The target was an ArsR family transcriptional regulator from Erysipelotrichales, a DNA-binding protein, and the sequence used may be one domain of it.

Target sequence: MQMSFPHIHGHQDDEILDHIANIDDFQIVAKRFDLLSDTTRLKIFWILCHREKCVLELSKMMQITSAAISHHLKALKEAGLILARREKKEVYYQVAESKETKFLHDMIEDLLNIACPGETEQ

The binder was a nanobody, numbered sequentially along its chain rather than by an antibody scheme.

Starting design: QVKLEESGGGSVQTGGSLRLTCAASGRTDSIYFMGWFRQAPGKEREFVSGINVRLGGTGYADSVKGRFTISRDNAKNTVDLQMNSLKPEDTAIYYCAASRNKYGELDEDSFDYWGQGTQVTVSS

Co-folded model of the target and the binder:
Amino acid sequence: MQMSFPHIHGHQDDEILDHIANIDDFQIVAKRFDLLSDTTRLKIFWILCHREKCVLELSKMMQITSAAISHHLKALKEAGLILARREKKEVYYQVAESKETKFLHDMIEDLLNIACPGETEQ
Amino acid sequence: QVKLEESGGGSVQTGGSLRLTCAASGRTDSIYFMGWFRQAPGKEREFVSGINVRLGGTGYADSVKGRFTISRDNAKNTVDLQMNSLKPEDTAIYYCAASRNKYGELDEDSFDYWGQGTQVTVSS
């Protein structure tokens, strides 16, 4: 199954094949892209990268129902991208600060600048 | 069964720093989150900071963000809280806590295991 070349080219193929052999890693990456492919969920994630919010604040900012906000928050939380905590009678959400979420936030910012130069607030 | 042991508490002047350490022992492979809560005299225990010990994501209460940093050492099964720019309102008993809940719920009720607490006192 593995093909080996006698030159440096064969070495390069072996490195690629080693990475391909772990298909579960690619499924994890693809799931991240799928999670953030929804415009509403993407913007909610972006807002939370900047500041902690509760459902009512997000509902007002996004002009959608609290039920729709809660649906998107559940998906983000189950993926480990955000954290929830109750303070008094409100549940607040924040980005789980990590290498991954910083990378995702930076990628979103960069893509916004490419698509809409000079119109991005951050 | 998981046991948590805090260390590093003490007294410091306003603007000073302290580093708390929580050592976890026992069946730590069931733990997804560790964190710190604090309770000032006459007040309810409140969330301070938490970390996903598997994925590394961290969260903070708004009152400590930018001043406190939570970190982990999975080889030692420890979690540290670096507390900088301390203020008198940071005076409290600080508790380490651990959770088997894997979905980022940092409510007090979501934490299954608790340390005995360590006193932090910040003087004017």

The site on the target spanned helix residues Lys77 and Glu78, strand residues Leu83 to Arg86, Val91, Gln94 and Val95, and loop residues Glu52 and Ala96 to Ser98. All structures and binding outcomes here were predicted in silico, not measured. Edited positions always belong to the binder.

## Variant 1

The predicted effect on affinity of Gly56→Tyr + Gly57→Phe + Asp107→Tyr was strongly detrimental. The two CDR2 glycines had only grazed the target loop around Glu97 and Ser98. In CDR3, Asp107 had rested against the target's Arg85 and Arg86, making a salt bridge with Arg86 and a hydrogen bond to its backbone. The variant had no reliable pose. Aromatic rings may have crowded CDR2, but no single edit could be blamed, and the starting design was kept.

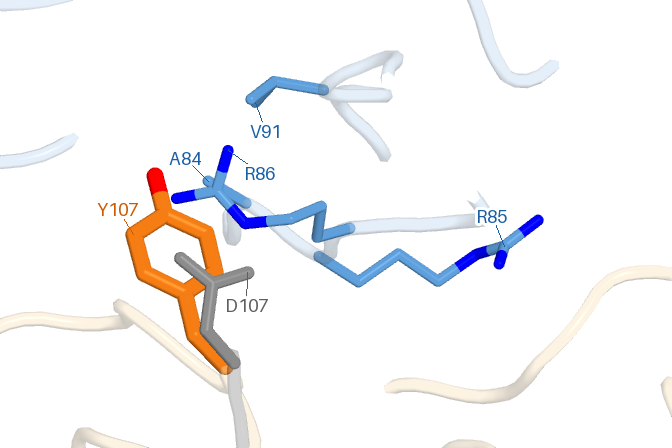
Asp107→Tyr beside the target's Ala84, Arg85, Arg86 and Val91, with the old side chain gray, the new one orange and target residues blue. Only one of the repeated predictions is pictured each time, with dashes for its possible hydrogen bonds; some don't hold up in repeat predictions, and the text doesn't count them.

## Variant 2

When Leu106→Trp was put into the binder, predicted affinity fell sharply. In CDR3, Leu106 had nestled against the target's Leu83 while its backbone hydrogen-bonded to that of Ala84. With tryptophan, the binder could not be placed with confidence. The indole probably fitted poorly where the main chains came so close, and leucine stayed.

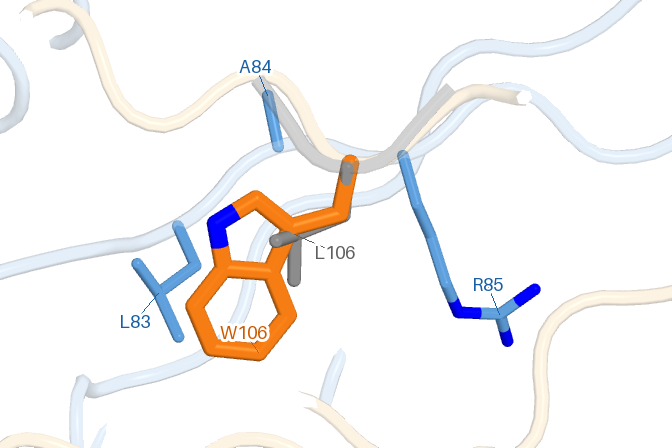
Leu106→Trp near the target's Leu83, Ala84 and Arg85, overlaid on the earlier design's pose.

## Variant 3

The modelled effect of Gly104→Asp on binding, judged against the best design so far, was a large reduction. This CDR3 glycine had also formed a backbone hydrogen bond with the target's Ala84, and the variant lacked a dependable pose. Glycine can adopt backbone angles that strain other residues, which may have mattered here. The edit was dropped.

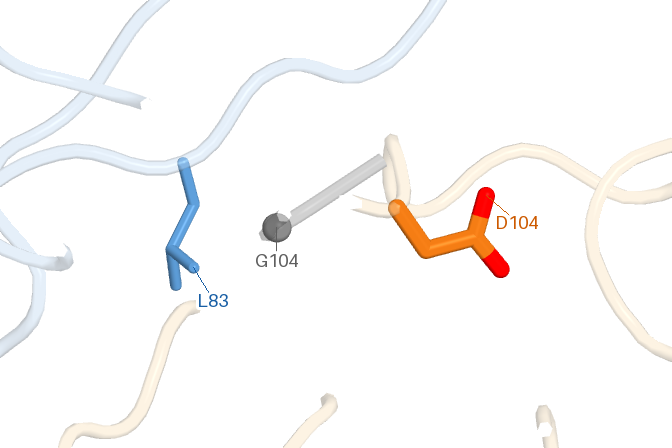
Gly104→Asp beside the target's Leu83, overlaid on the earlier design's pose.

## Variant 4

For Glu105→Ile, the predicted effect on binding was highly unfavorable. Glu105, in CDR3, had formed a salt bridge with the target's Lys77, which isoleucine cannot do. No convincing complex emerged, suggesting that the charge pair helped anchor the loop. Glutamate was retained.

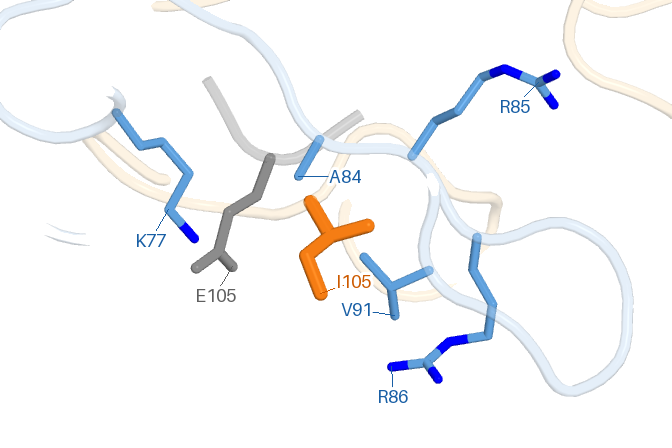
Glu105→Ile with the target's Lys77, Ala84, Arg85, Arg86 and Val91.

## Variant 5

The model suggested that Gly56→Asp + Gly59→Trp + Leu106→Trp severely hindered recognition of the target. In CDR2, Gly56 had brushed the target's Glu97 and Ser98, and Gly59 its Leu83 and Gln94. The variant's placement was uncertain. Trp106 had already been damaging alone and could account for the result, so little was learned about the glycines. All three edits were discarded.

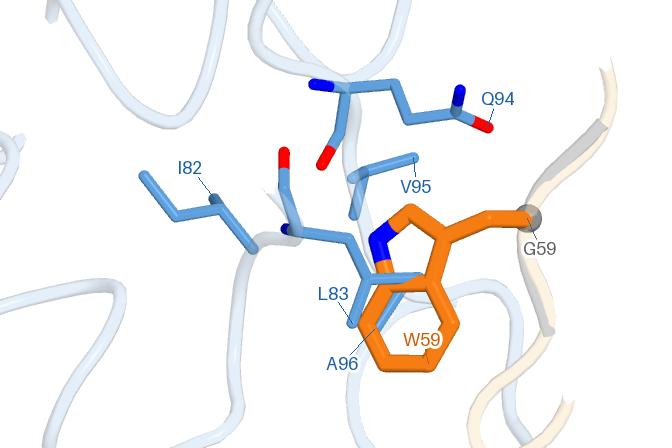
Gly59→Trp near the target's Ile82, Leu83, Gln94, Val95 and Ala96, overlaid on the earlier design's pose.

## Variant 6

Engineered into the best design so far, Thr58→Ser tightened predicted binding. The CDR2 threonine had hydrogen-bonded to the backbone of the target's Glu97 through both its main chain and its hydroxyl, and serine did the same. The contacts therefore did not explain the gain, though losing a methyl group may have eased the fit. Ser58 was carried forward.

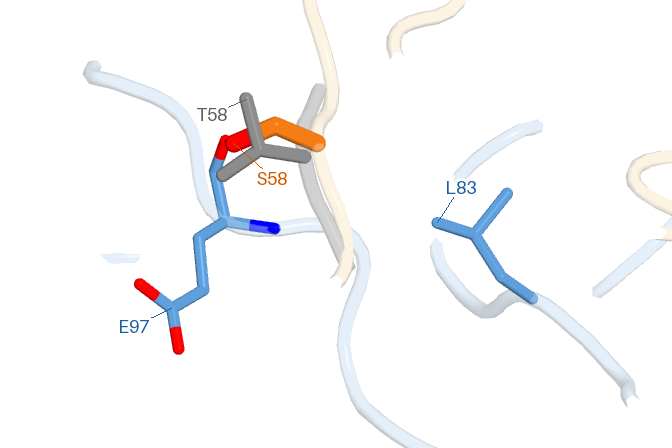
Thr58→Ser beside the target's Leu83 and Glu97.

## Variant 7

The computed effect on affinity of Leu106→Val was severely detrimental, and no trustworthy pose was found. Valine is hydrophobic too, but it is shorter and branches next to the backbone, so it may have fallen short of the target's Leu83 or disturbed the pairing with Ala84. With both a larger and a smaller residue faring badly, the position appeared to select for shape. Leu106 remained.

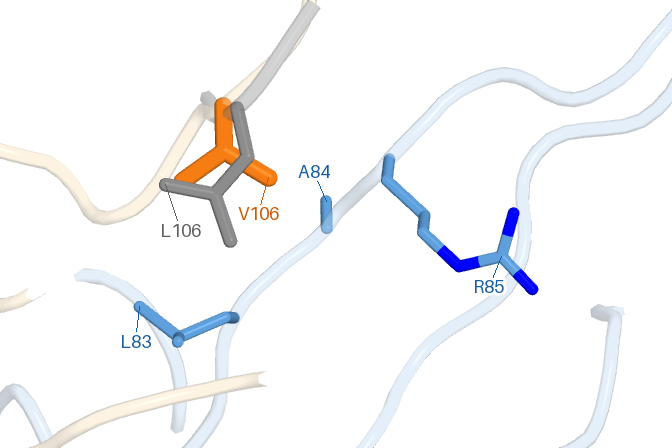
Leu106→Val beside the target's Leu83, Ala84 and Arg85.

## Variant 8

With Ser58→Trp in the binder, predicted affinity dropped steeply. Serine had held the backbone of the target's Glu97, whereas the tryptophan variant had no well-defined position on the target. Tryptophan lacks the hydroxyl and adds much bulk, so this result and the gain over threonine both pointed to a tight spot suited to a small polar residue. Ser58 was kept.

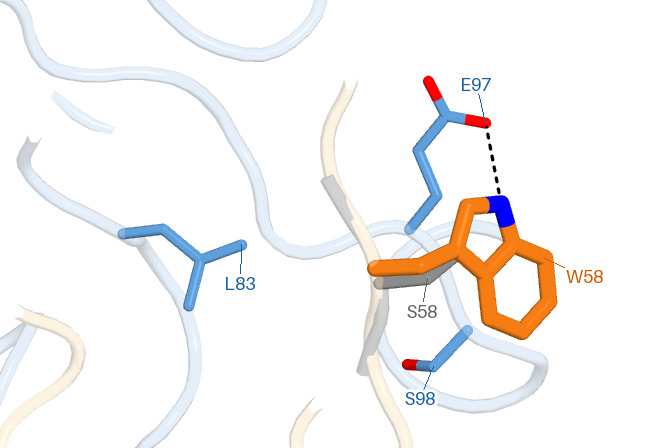
Ser58→Trp near the target's Leu83, Glu97 and Ser98.

## Variant 9

Against the best design so far, Phe33→Asp brought a major reduction in predicted binding. The CDR1 phenylalanine had lain against the target's Leu83, as Leu106 did. Aspartate gave no credible pose, plausibly because it replaced a nonpolar contact with a charge that is costly to bury. The edit was not adopted.

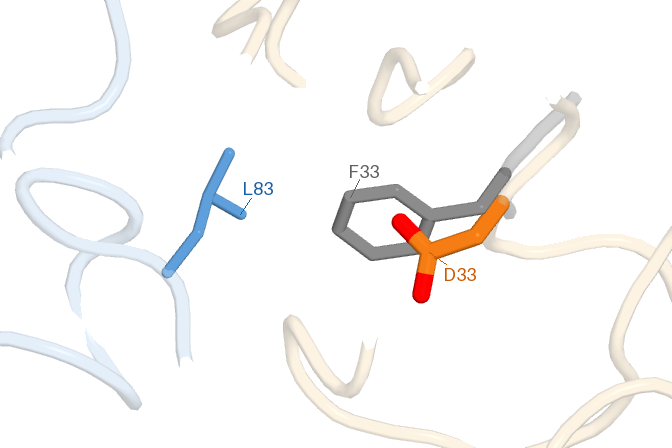
Phe33→Asp beside the target's Leu83.

## Variant 10

Glu105→Asp had a favorable predicted effect on binding. Aspartate kept the salt bridge to the target's Lys77 with a side chain one methylene shorter. The contacts gave no clear reason for the gain, although a less flexible acid may pay a smaller price for being held in place. Set beside the isoleucine result, this suggested that the negative charge mattered. Asp105 joined Ser58 in the best design so far.

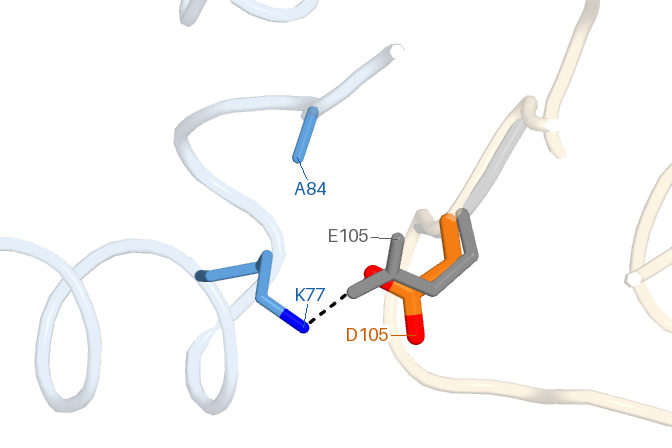
Glu105→Asp with the target's Lys77 and Ala84.

## Variant 11

The model indicated that Leu55→Gly + Asp107→Tyr + Ser110→Asp enhanced recognition of the target. Position 55 in CDR2 and position 110 in CDR3 made no lasting target contact before or after. By this stage Asp107 still touched the target's Arg85 and Arg86 and hydrogen-bonded to the Arg86 backbone, but no longer showed the salt bridge. Tyr107 gave up the hydrogen bond and spread across Ala84, Arg85, Arg86 and Val91.

An aromatic ring suits such a surface of small nonpolar groups and long arginine side chains. That made it a plausible source of the gain, but it was not tested alone. Its presence here also suggested that the CDR2 edits had been the trouble in variant 1, although the background differed. All three edits were carried forward.

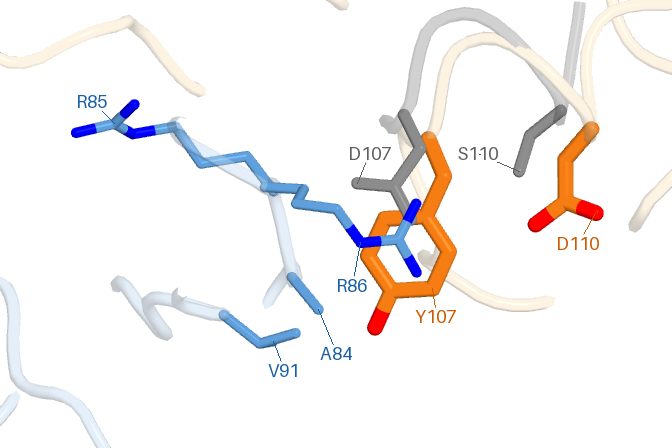
Asp107→Tyr + Ser110→Asp, shown with the target's Ala84, Arg85, Arg86 and Val91.

## Variant 12

Introduced into the best design so far, Gly59→His + Tyr103→Leu + Tyr107→Phe greatly loosened predicted binding. Gly59 had skimmed the target's Leu83 and Gln94, Tyr103 in CDR3 had leaned on Glu78, and Tyr107 had covered the strand surface around Arg85. No secure pose remained to distinguish the effects of added bulk at 59, the lost ring at 103 and the lost hydroxyl at 107. None of the edits was kept.

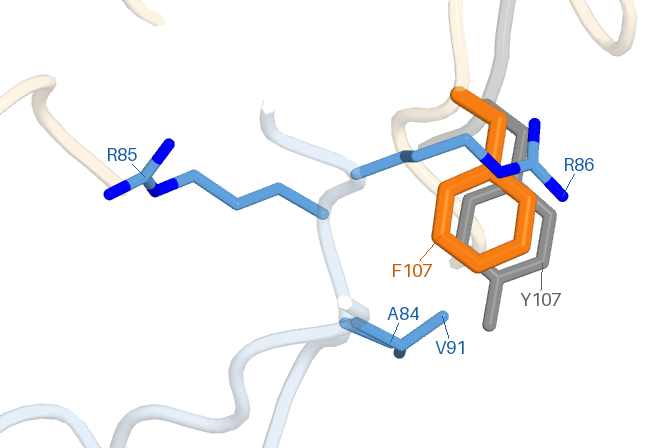
Tyr107→Phe beside the target's Ala84, Arg85, Arg86 and Val91.

## Variant 13

The expected effect on affinity of Tyr103→Asn + Gly104→Tyr + Asp109→Leu was strongly detrimental. Asn103 lost the contact with the target's Glu78 and only grazed Lys77. Tyr104 kept the backbone hydrogen bond to Ala84 and added contacts with Lys77, Gly80 and Leu83. Asp109, also in CDR3, had been forming a salt bridge with the target's Arg86, whereas leucine made no persistent contact.

A side chain could thus be modelled at 104, but its new contacts apparently did not offset the lost ring, the lost charge pair or any loop strain. The variant was set aside.

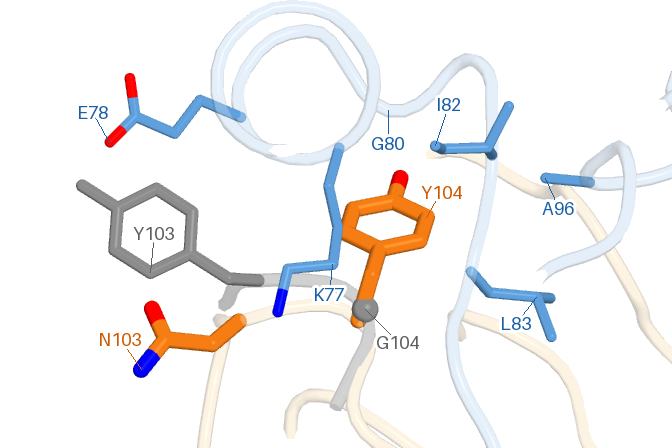
Gly104→Tyr + Tyr103→Asn near the target's Lys77, Glu78, Gly80 and Leu83.

## Variant 14

When Gly57→Tyr + Tyr103→His + Gly104→Ile went into the binder, predicted affinity fell a long way. Gly57 had lightly touched the target's Leu83 and Ala96 to Ser98, while Tyr103 and Gly104 had engaged Glu78 and Ala84. The variant could not be positioned reliably. Replacing two glycines with bulky residues may have distorted both loops, though the histidine could also have contributed. The best design so far was unchanged.

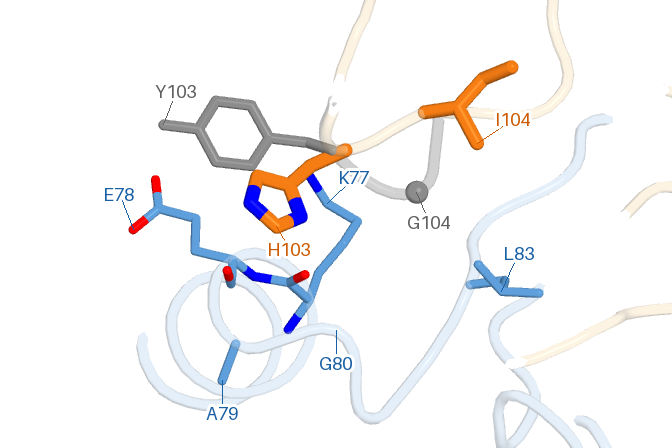
Tyr103→His + Gly104→Ile near the target's Lys77, Glu78, Gly80 and Leu83, overlaid on the earlier design's pose.

## Variant 15

Relative to the best design so far, Gly56→Ser + Asp105→Leu + Leu106→Lys caused a large reduction in computed binding. Gly56 had made only glancing contact with the target's Ser98. Leucine at 105 removed the acid that paired with Lys77, and lysine at 106 put a charge in place of the nonpolar partner of Leu83. The pose was unresolved. Both CDR3 edits echoed earlier losses at those positions, but neither was isolated here, and all three edits were rejected.

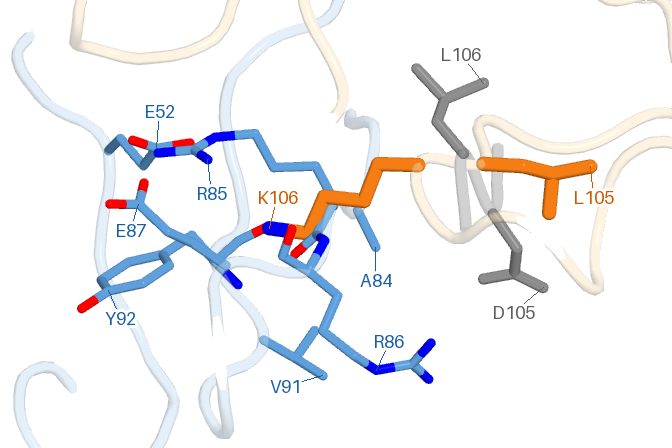
Leu106→Lys + Asp105→Leu with target residues including Glu52, Ala84, Arg85 and Arg86, overlaid on the earlier design's pose.

## Variant 16

For Gly56→His + Gly57→Ser + Gly59→Phe, the modelled effect on binding was very unfavorable. These glycines had lain in light contact with the target's Leu83, Gln94 and Ala96 to Ser98, and no firm pose survived their replacement. They flanked Ser58 and may have let its backbone approach Glu97, so their slight contacts need not have meant spare room. The glycines were retained.

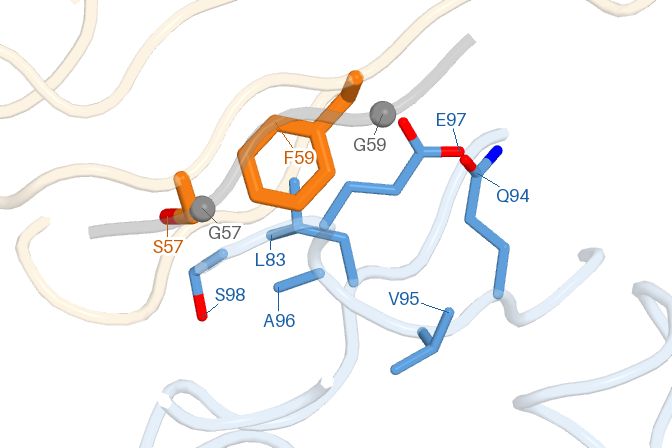
Gly59→Phe + Gly57→Ser near the target's Leu83 and Gln94 to Ser98.

## The resulting design

The best design overall was variant 11, which differed from the start by Leu55→Gly + Thr58→Ser + Glu105→Asp + Asp107→Tyr + Ser110→Asp. Its predicted binding was far better than that of the starting design, although confidence in the modelled interface was only moderate.

Final sequence: QVKLEESGGGSVQTGGSLRLTCAASGRTDSIYFMGWFRQAPGKEREFVSGINVRGGGSGYADSVKGRFTISRDNAKNTVDLQMNSLKPEDTAIYYCAASRNKYGDLYEDDFDYWGQGTQVTVSS

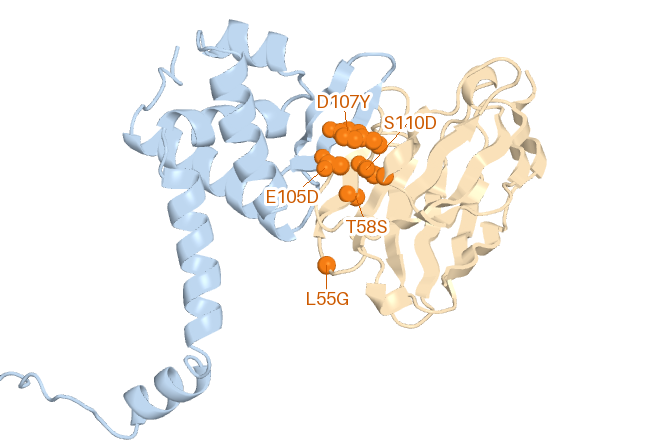
The whole final complex, with the target pale blue, the binder pale orange and side chains that differ from the start as orange spheres.

## What this target wants from a binder

The predictions favored a CDR3 whose backbone paired with the target's Ala84 through Gly104 and Leu106, and nonpolar cover for the target's Leu83 from Phe33 and Leu106. They favored an acid at 105 for the target's Lys77, with aspartate ahead of glutamate, and a small hydroxyl residue at 58 for the Glu97 backbone, with serine ahead of threonine. Tyr103 against the target's Glu78, Tyr107 across Ala84 to Arg86 and Val91, and Asp109 paired with Arg86 belonged to the best design, but were only ever edited alongside other positions.

The binder's framework contributed Phe47 against the target's Arg85, Tyr60 at Gln94 and Glu97, and Lys65 in a salt bridge with Glu97. Its Asp62 stayed near the like-charged target residue Glu52. None of these positions was varied.

The predictions disfavored a charge at binder position 33, bulk at 58, a nonpolar residue at 105 and every tested replacement of Gly104 or Leu106. Every variant that replaced Gly56, Gly57 or Gly59 also fared much worse, though always with other edits present, so the predictions tentatively favored keeping those glycines.